Biochemist: This site asks a binder to cover exposed hydrophobic side chains while satisfying the hydroxyls and charges scattered among them. The target is a mycothiol-dependent maleylpyruvate isomerase metal-binding domain-containing protein from a Dehalococcoidia bacterium.

Target sequence: MRPSTKELLDSIAEALDSRVAPTVTDPWAASSLRSIGTLLNHLSVRVESELTILAEGNADLREVLADACDRLEGRATPSRPSMRADMQALLLEMDSRGTDGVATVALLEEASRALNEQTERLVRVVHEDRGSLGDGVHEELLGSLRRYFERQREREAPLYEALAGPMF

Starting 82-residue minibinder: MSAKEFDKKVDEAWELVKKHPIVKLHFQWMLIQYLNRNFDELAKNVKKEGIDSEKLLKKLKFILKGQGAENILANLEEKLLQ

Predicted starting complex, target first:
Amino acid sequence: MRPSTKELLDSIAEALDSRVAPTVTDPWAASSLRSIGTLLNHLSVRVESELTILAEGNADLREVLADACDRLEGRATPSRPSMRADMQALLLEMDSRGTDGVATVALLEEASRALNEQTERLVRVVHEDRGSLGDGVHEELLGSLRRYFERQREREAPLYEALAGPMF
Amino acid sequence: MSAKEFDKKVDEAWELVKKHPIVKLHFQWMLIQYLNRNFDELAKNVKKEGIDSEKLLKKLKFILKGQGAENILANLEEKLLQ
Repeated sequence: MRPSTKELLDSIAEALDSRVAPTVTDPWAASSLRSIGTLLNHLSVRVESELTILAEGNADLREVLADACDRLEGRATPSRPSMRADMQALLLEMDSRGTDGVATVALLEEASRALNEQTERLVRVVHEDRGSLGDGVHEELLGSLRRYFERQREREAPLYEALAGPMF
Repeated sequence: MSAKEFDKKVDEAWELVKKHPIVKLHFQWMLIQYLNRNFDELAKNVKKEGIDSEKLLKKLKFILKGQGAENILANLEEKLLQ
């Protein structure tokens, strides 16, 4: 379909910058317009890759959590006794629902939130339960999480590297 | 930027923008981008400068609640706990 979503976003941003912003004198209205323009530029980059980034990230994290379930088998996690069971239940639920073939950003975001909630909990379990896990399992889980986080930052890098750094 | 300077700037910016919806959203987005681009250096500086990691994490989680930052914040939490 033409113009594309990216073309529409770019055209709106240009119109705001060239035709509207110069006429605005209220300081907070001007700040709002600058913010709108920056966010439109971000959306222009994001609209082309967001679905793929979400889908790939979810698949990656599901594998990481499945591996973590395997490594936790037969191991106590006193800080969260249900850690393995909670992860396994989520993975089984996701398998049974099947998001195959028809994915929306909303569905992928829902899955991502559930996976990330478990990941946050696992991070704390790996740290707090080191003694119960033993050095071998602790190091394996920690390494797996660190490699996943590095992959995810790399996967998302195009969304933020094309734009100027923070304006603090 | 030092971790103390980062912590101070986050507080100052949040107090300024938190009641202005689109400027707040822009700040939240910039904060996520800063965390992604400066991840290793920020984590190193927080530890080096003795910043209270739990307090900083709670603050970032509050400011970024609902903004899709769960992954980068879990990553940061892992880095700061060790």

Structural biologist: Every structure and binding outcome here comes from computation, with no measurement behind it.

Biochemist: What does H26M do in the binder's second helix?

Structural biologist: It is predicted to be deleterious. Methionine still rests against target Ser35 and Thr38 but loses histidine's hydrogen bond to Ser35, suggesting that this hydroxyl needs a polar partner. Binder Asn75 also loses its bond to target Arg153.

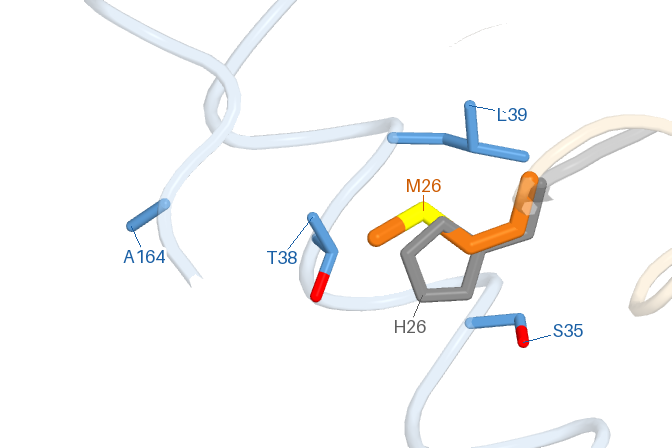
H26M, with the old side chain gray, the new one orange, and target residues including Ser35 and Thr38 blue. Here and below, any dashes link polar atoms that lie close in one sampled model; the discussion ignores those that don't recur across predictions.

Biochemist: And H26Y/E70N, which also involves helix four?

Structural biologist: The prediction is deleterious. Binder Tyr26 bonds to the target's Pro166 backbone instead of Ser35, while Asn70 stays against target Asn116. Abandoning Ser35 may again be the cost, though the edits are not separated.

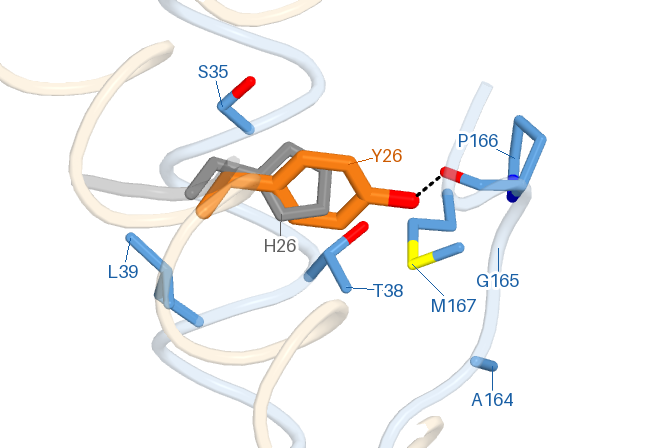
H26Y beside target Ser35, Thr38 and Pro166.

Biochemist: What about Q82M at the C-terminus?

Structural biologist: It is predicted to be neutral. Methionine gives up a hydrogen bond to target His127 and only grazes that residue and Leu142, so the bond seems dispensable.

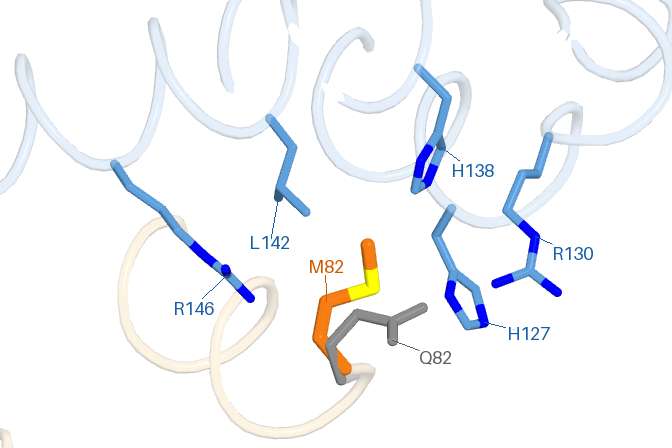
Q82M near target His127 and Leu142.

Biochemist: How does Q33A fare in helix two?

Structural biologist: This mutant is predicted to be beneficial and becomes the parent sequence. Alanine keeps glutamine's contact with target Tyr160. Binder Asp40 gains a salt bridge to target Arg153, although binder Leu81 loses its backbone bond to target His127. A smaller side chain may let the helix settle better.

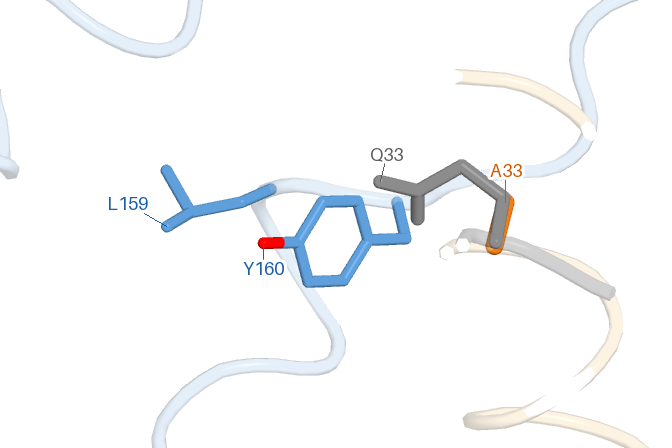
Q33A beside target Leu159 and Tyr160.

Biochemist: And F6T/W29S, in helices one and two?

Structural biologist: The pair is predicted to be strongly deleterious. In the parent sequence, Phe6 brushes target Phe168, and Trp29 lies against target Leu39, His42, Arg46 and Tyr160. Removing both rings plausibly costs packing, but the mutant cannot be placed reliably, and neither edit can be blamed alone.

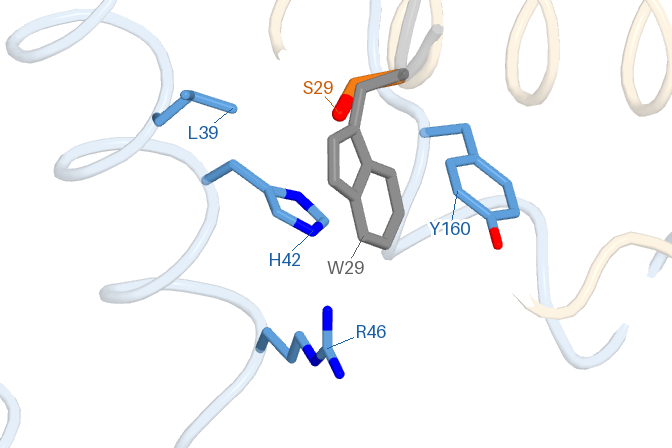
W29S laid onto the parent sequence's pose, near target Leu39, His42, Arg46 and Tyr160.

Biochemist: What happens with E70I/N71S in helix four?

Structural biologist: The predicted effect is neutral. Binder Ile70 meets target Asn116 and Glu117, where glutamate only skimmed Asn116, while binder Ser71 loses asparagine's hydrogen bonds to target Asn116 and Tyr148. Gains and losses may cancel.

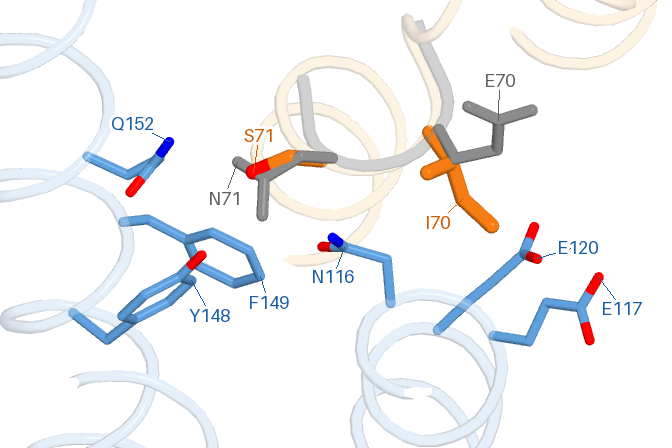
E70I/N71S near target Asn116, Glu117 and Tyr148.

Biochemist: And L16F in helix one?

Structural biologist: That is also predicted to be neutral. Either side chain leans on target Trp28, so an aromatic ring brings no evident advantage.

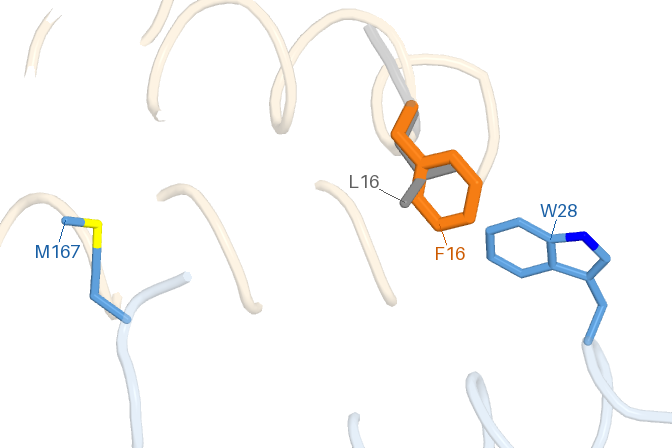
L16F with target Trp28 and Met167.

Biochemist: What about I32T/A74E, in helices two and four?

Structural biologist: This one is predicted to be strongly deleterious. Binder Thr32 retains contact with target Tyr160. Binder Glu74, like alanine, sits against target Glu120 and Phe149, but now puts a carboxylate beside another acid and a nonpolar ring. Repulsion is a likely cause, though I32T may contribute.

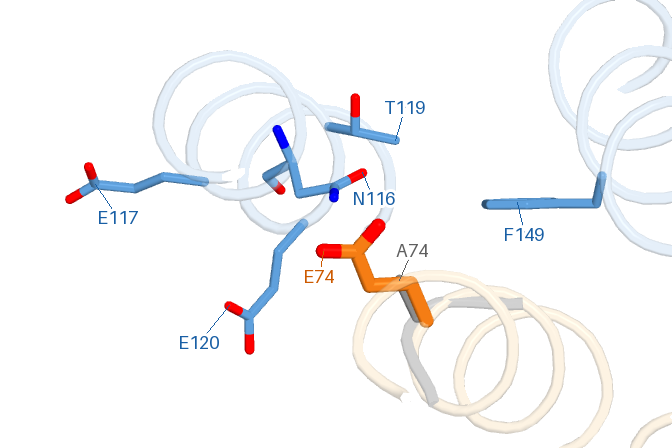
A74E beside target Glu120 and Phe149.

Biochemist: How about N71D/L81H, both in helix four?

Structural biologist: Together they are predicted to be deleterious. Binder Asp71 keeps the hydrogen bond to target Tyr148, loses the one to Asn116 and lies near target Glu156. Binder His81 preserves contact with target His127. Since the Ser71 mutant tolerates losing both bonds, charge repulsion seems the likelier explanation.

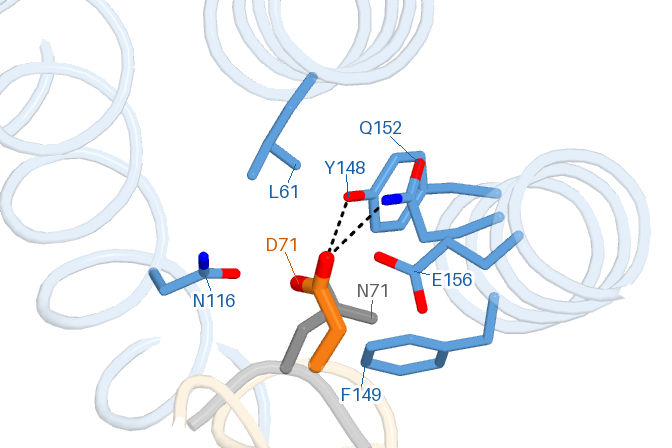
N71D among target Asn116, Tyr148, Gln152 and Glu156.

Biochemist: What does V23L do in helix two?

Structural biologist: The prediction is neutral. Leucine keeps valine's contacts with target Trp28 and Ser31 but drops Ser32, so extra hydrocarbon apparently adds little.

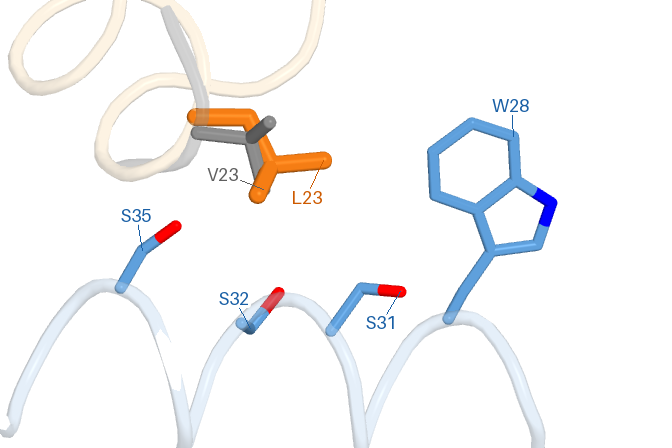
V23L near target Trp28, Ser31 and Ser32.

Biochemist: And V23K?

Structural biologist: Lysine is predicted to be beneficial, and it joins the parent sequence. It still lies against target Trp28 and now hydrogen bonds to target Ser31 and Ser35. A hydrocarbon stem with an amine tip probably suits this mixed patch, whose hydroxyls neither valine nor leucine can bond.

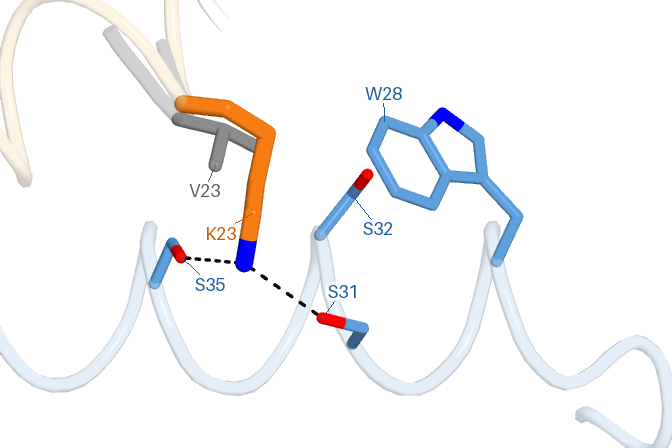
V23K near target Trp28, Ser31 and Ser35.

Biochemist: What about A74V/E78F in helix four?

Structural biologist: The pair is predicted to be beneficial, and both edits carry forward. Binder Val74 adds target Thr119 to alanine's contacts. Binder Phe78 sacrifices a salt bridge to target Arg146, but stays against that residue, Val123 and Leu142 while reaching target Leu145 and Phe149. Filling this hydrophobic surface seems to outweigh the lost charge pair, though each edit's share is unknown.

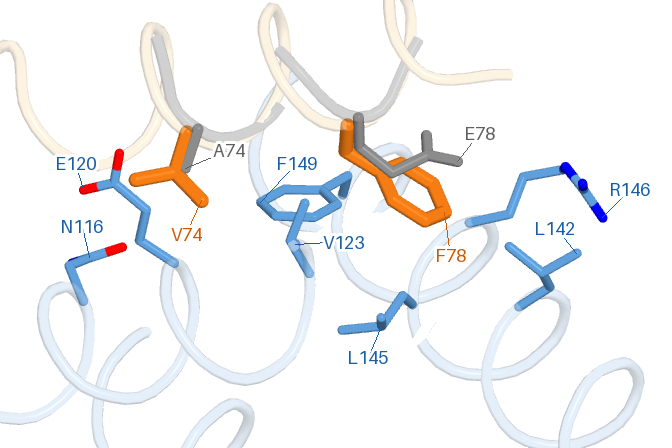
A74V/E78F among target Glu120, Val123, Leu142, Leu145 and Phe149.

Biochemist: How does H26E/W29H fare in helix two?

Structural biologist: It is predicted to be neutral. Binder Glu26 hydrogen bonds to target Ser35 and Thr38, apparently taking over histidine's role. Binder His29 keeps target His42 and Leu163, trading Arg46 and Tyr160 for Leu39.

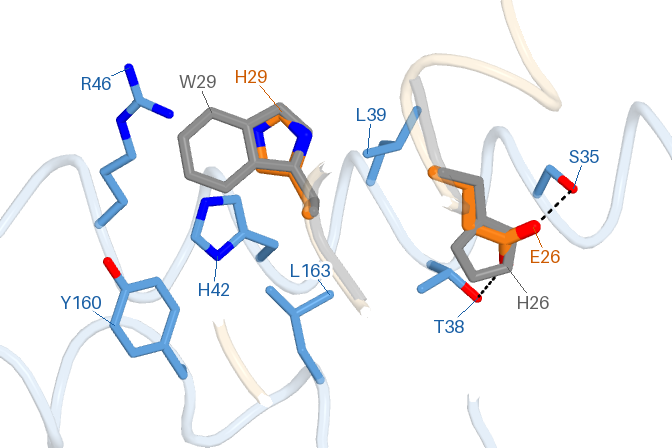
H26E/W29H near target Ser35, Thr38, His42 and Leu163.

Biochemist: And W29Q alone?

Structural biologist: Neutral is again the prediction. Of tryptophan's contacts with target His42, Arg46, Tyr160 and Leu163, glutamine retains only the last. The contacts do not explain this tolerance, but the large ring appears unnecessary in this parent sequence.

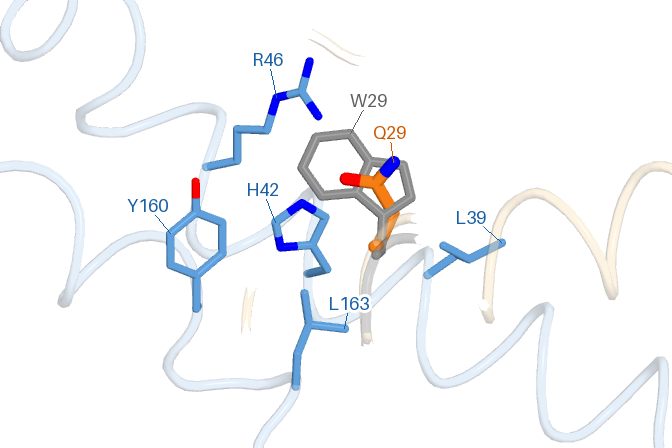
W29Q with target His42, Arg46, Tyr160 and Leu163.

Biochemist: What about A33L/F39D in the same helix?

Structural biologist: That mutant is predicted to be deleterious. Binder Leu33 touches target Tyr160 and Leu163 as alanine does, and binder Asp39 replaces ring packing against target Arg153 with a salt bridge. Binder Asn36 loses its bond to that arginine's backbone. Either the added bulk or the missing ring could be responsible.

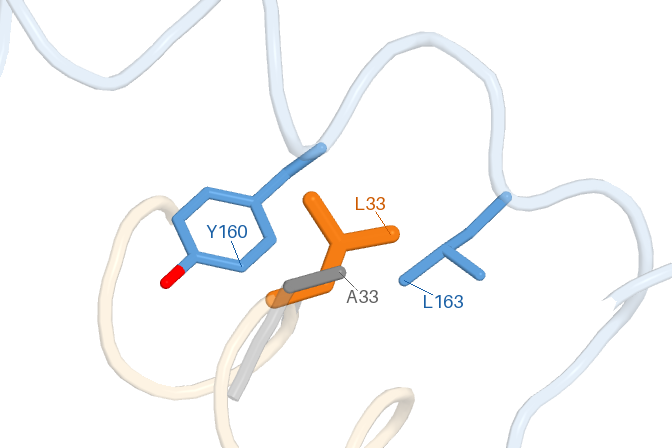
A33L beside target Tyr160 and Leu163.

Biochemist: And E77Q/L81Q in helix four?

Structural biologist: Their predicted effect is neutral. Binder Gln77 moves to target Val123, shedding both a salt bridge with Arg124 and a repulsion from Glu120, which may offset each other. Binder Gln81 stays against target His127 but lacks the backbone bond present in the current parent sequence.

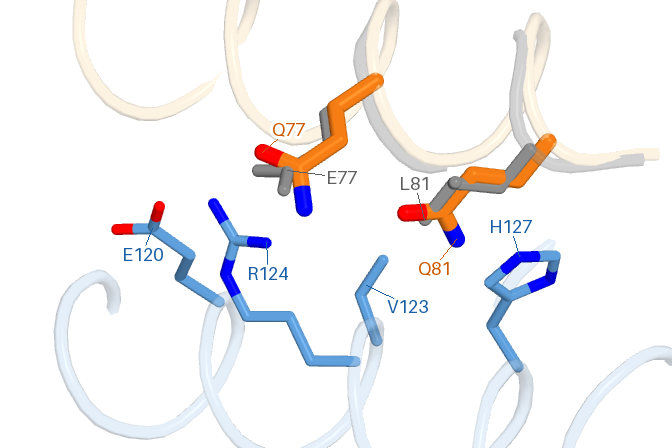
E77Q/L81Q near target Glu120, Val123, Arg124 and His127.

Biochemist: What does L81S do?

Structural biologist: It is predicted to be neutral. Serine preserves both the packing and the backbone bond with target His127, so leucine's bulk seems unimportant.

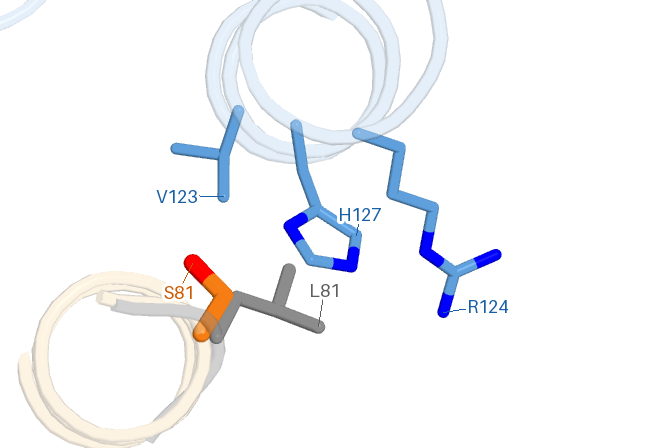
L81S near target Val123, Arg124 and His127.

Biochemist: And the charge reversal E77R?

Structural biologist: This too is predicted to be neutral. Arginine pairs with target Glu120 and faces a like charge in target Arg124, mirroring glutamate's situation. Binder Lys61 also loses its bridge to Glu120, so there is apparently no net gain.

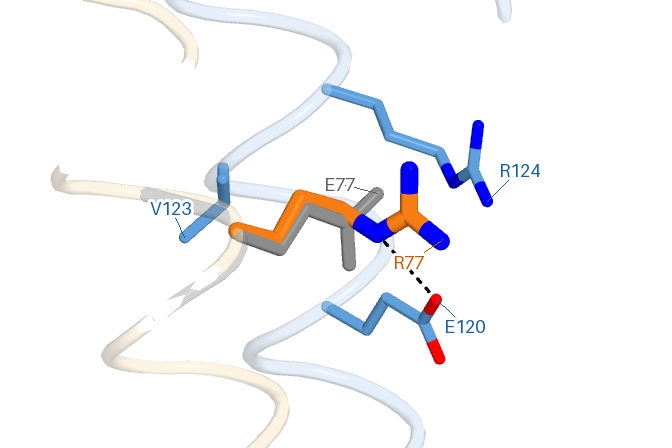
E77R with target Glu120, Val123 and Arg124.

Biochemist: Which sequence ranks highest overall?

Structural biologist: The one carrying V23K/Q33A/A74V/E78F. Together these edits are predicted to be strongly beneficial relative to the start, and the interface is modelled with confidence.

Final sequence: MSAKEFDKKVDEAWELVKKHPIKKLHFQWMLIAYLNRNFDELAKNVKKEGIDSEKLLKKLKFILKGQGAENILVNLEFKLLQ

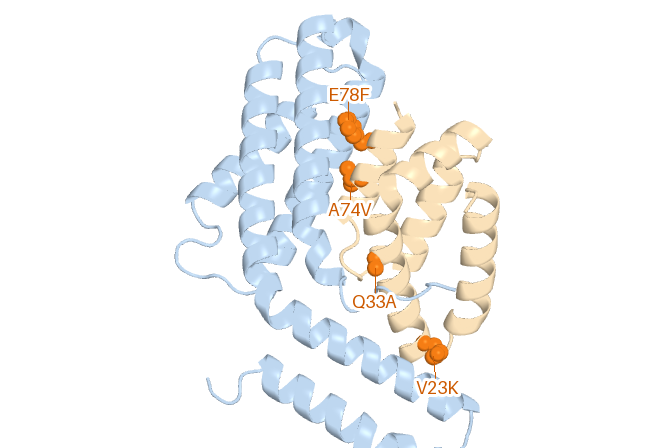
The final complex, with the target pale blue, the binder pale orange and the V23K/Q33A/A74V/E78F side chains as orange spheres.

Biochemist: So what does this target want from a binder?

Structural biologist: The predictions favor an interface carried by binder helices two and four. On helix two, they favor Lys23 spanning target Trp28 and the nearby serines, a hydrogen-bonding residue at 26 for target Ser35, and a small one at 33 against target Tyr160. On helix four, they favor nonpolar Val74 and Phe78 together around target Phe149. Binder positions 16, 77, 81 and 82 look permissive.

They disfavor side chains at binder position 26 that abandon the serine bond. More tentatively, because the evidence comes from paired edits, they argue against acids at binder positions 71 and 74 near target glutamates, bulk at 33 combined with an acid at 39, and removing the rings at 6 and 29 together.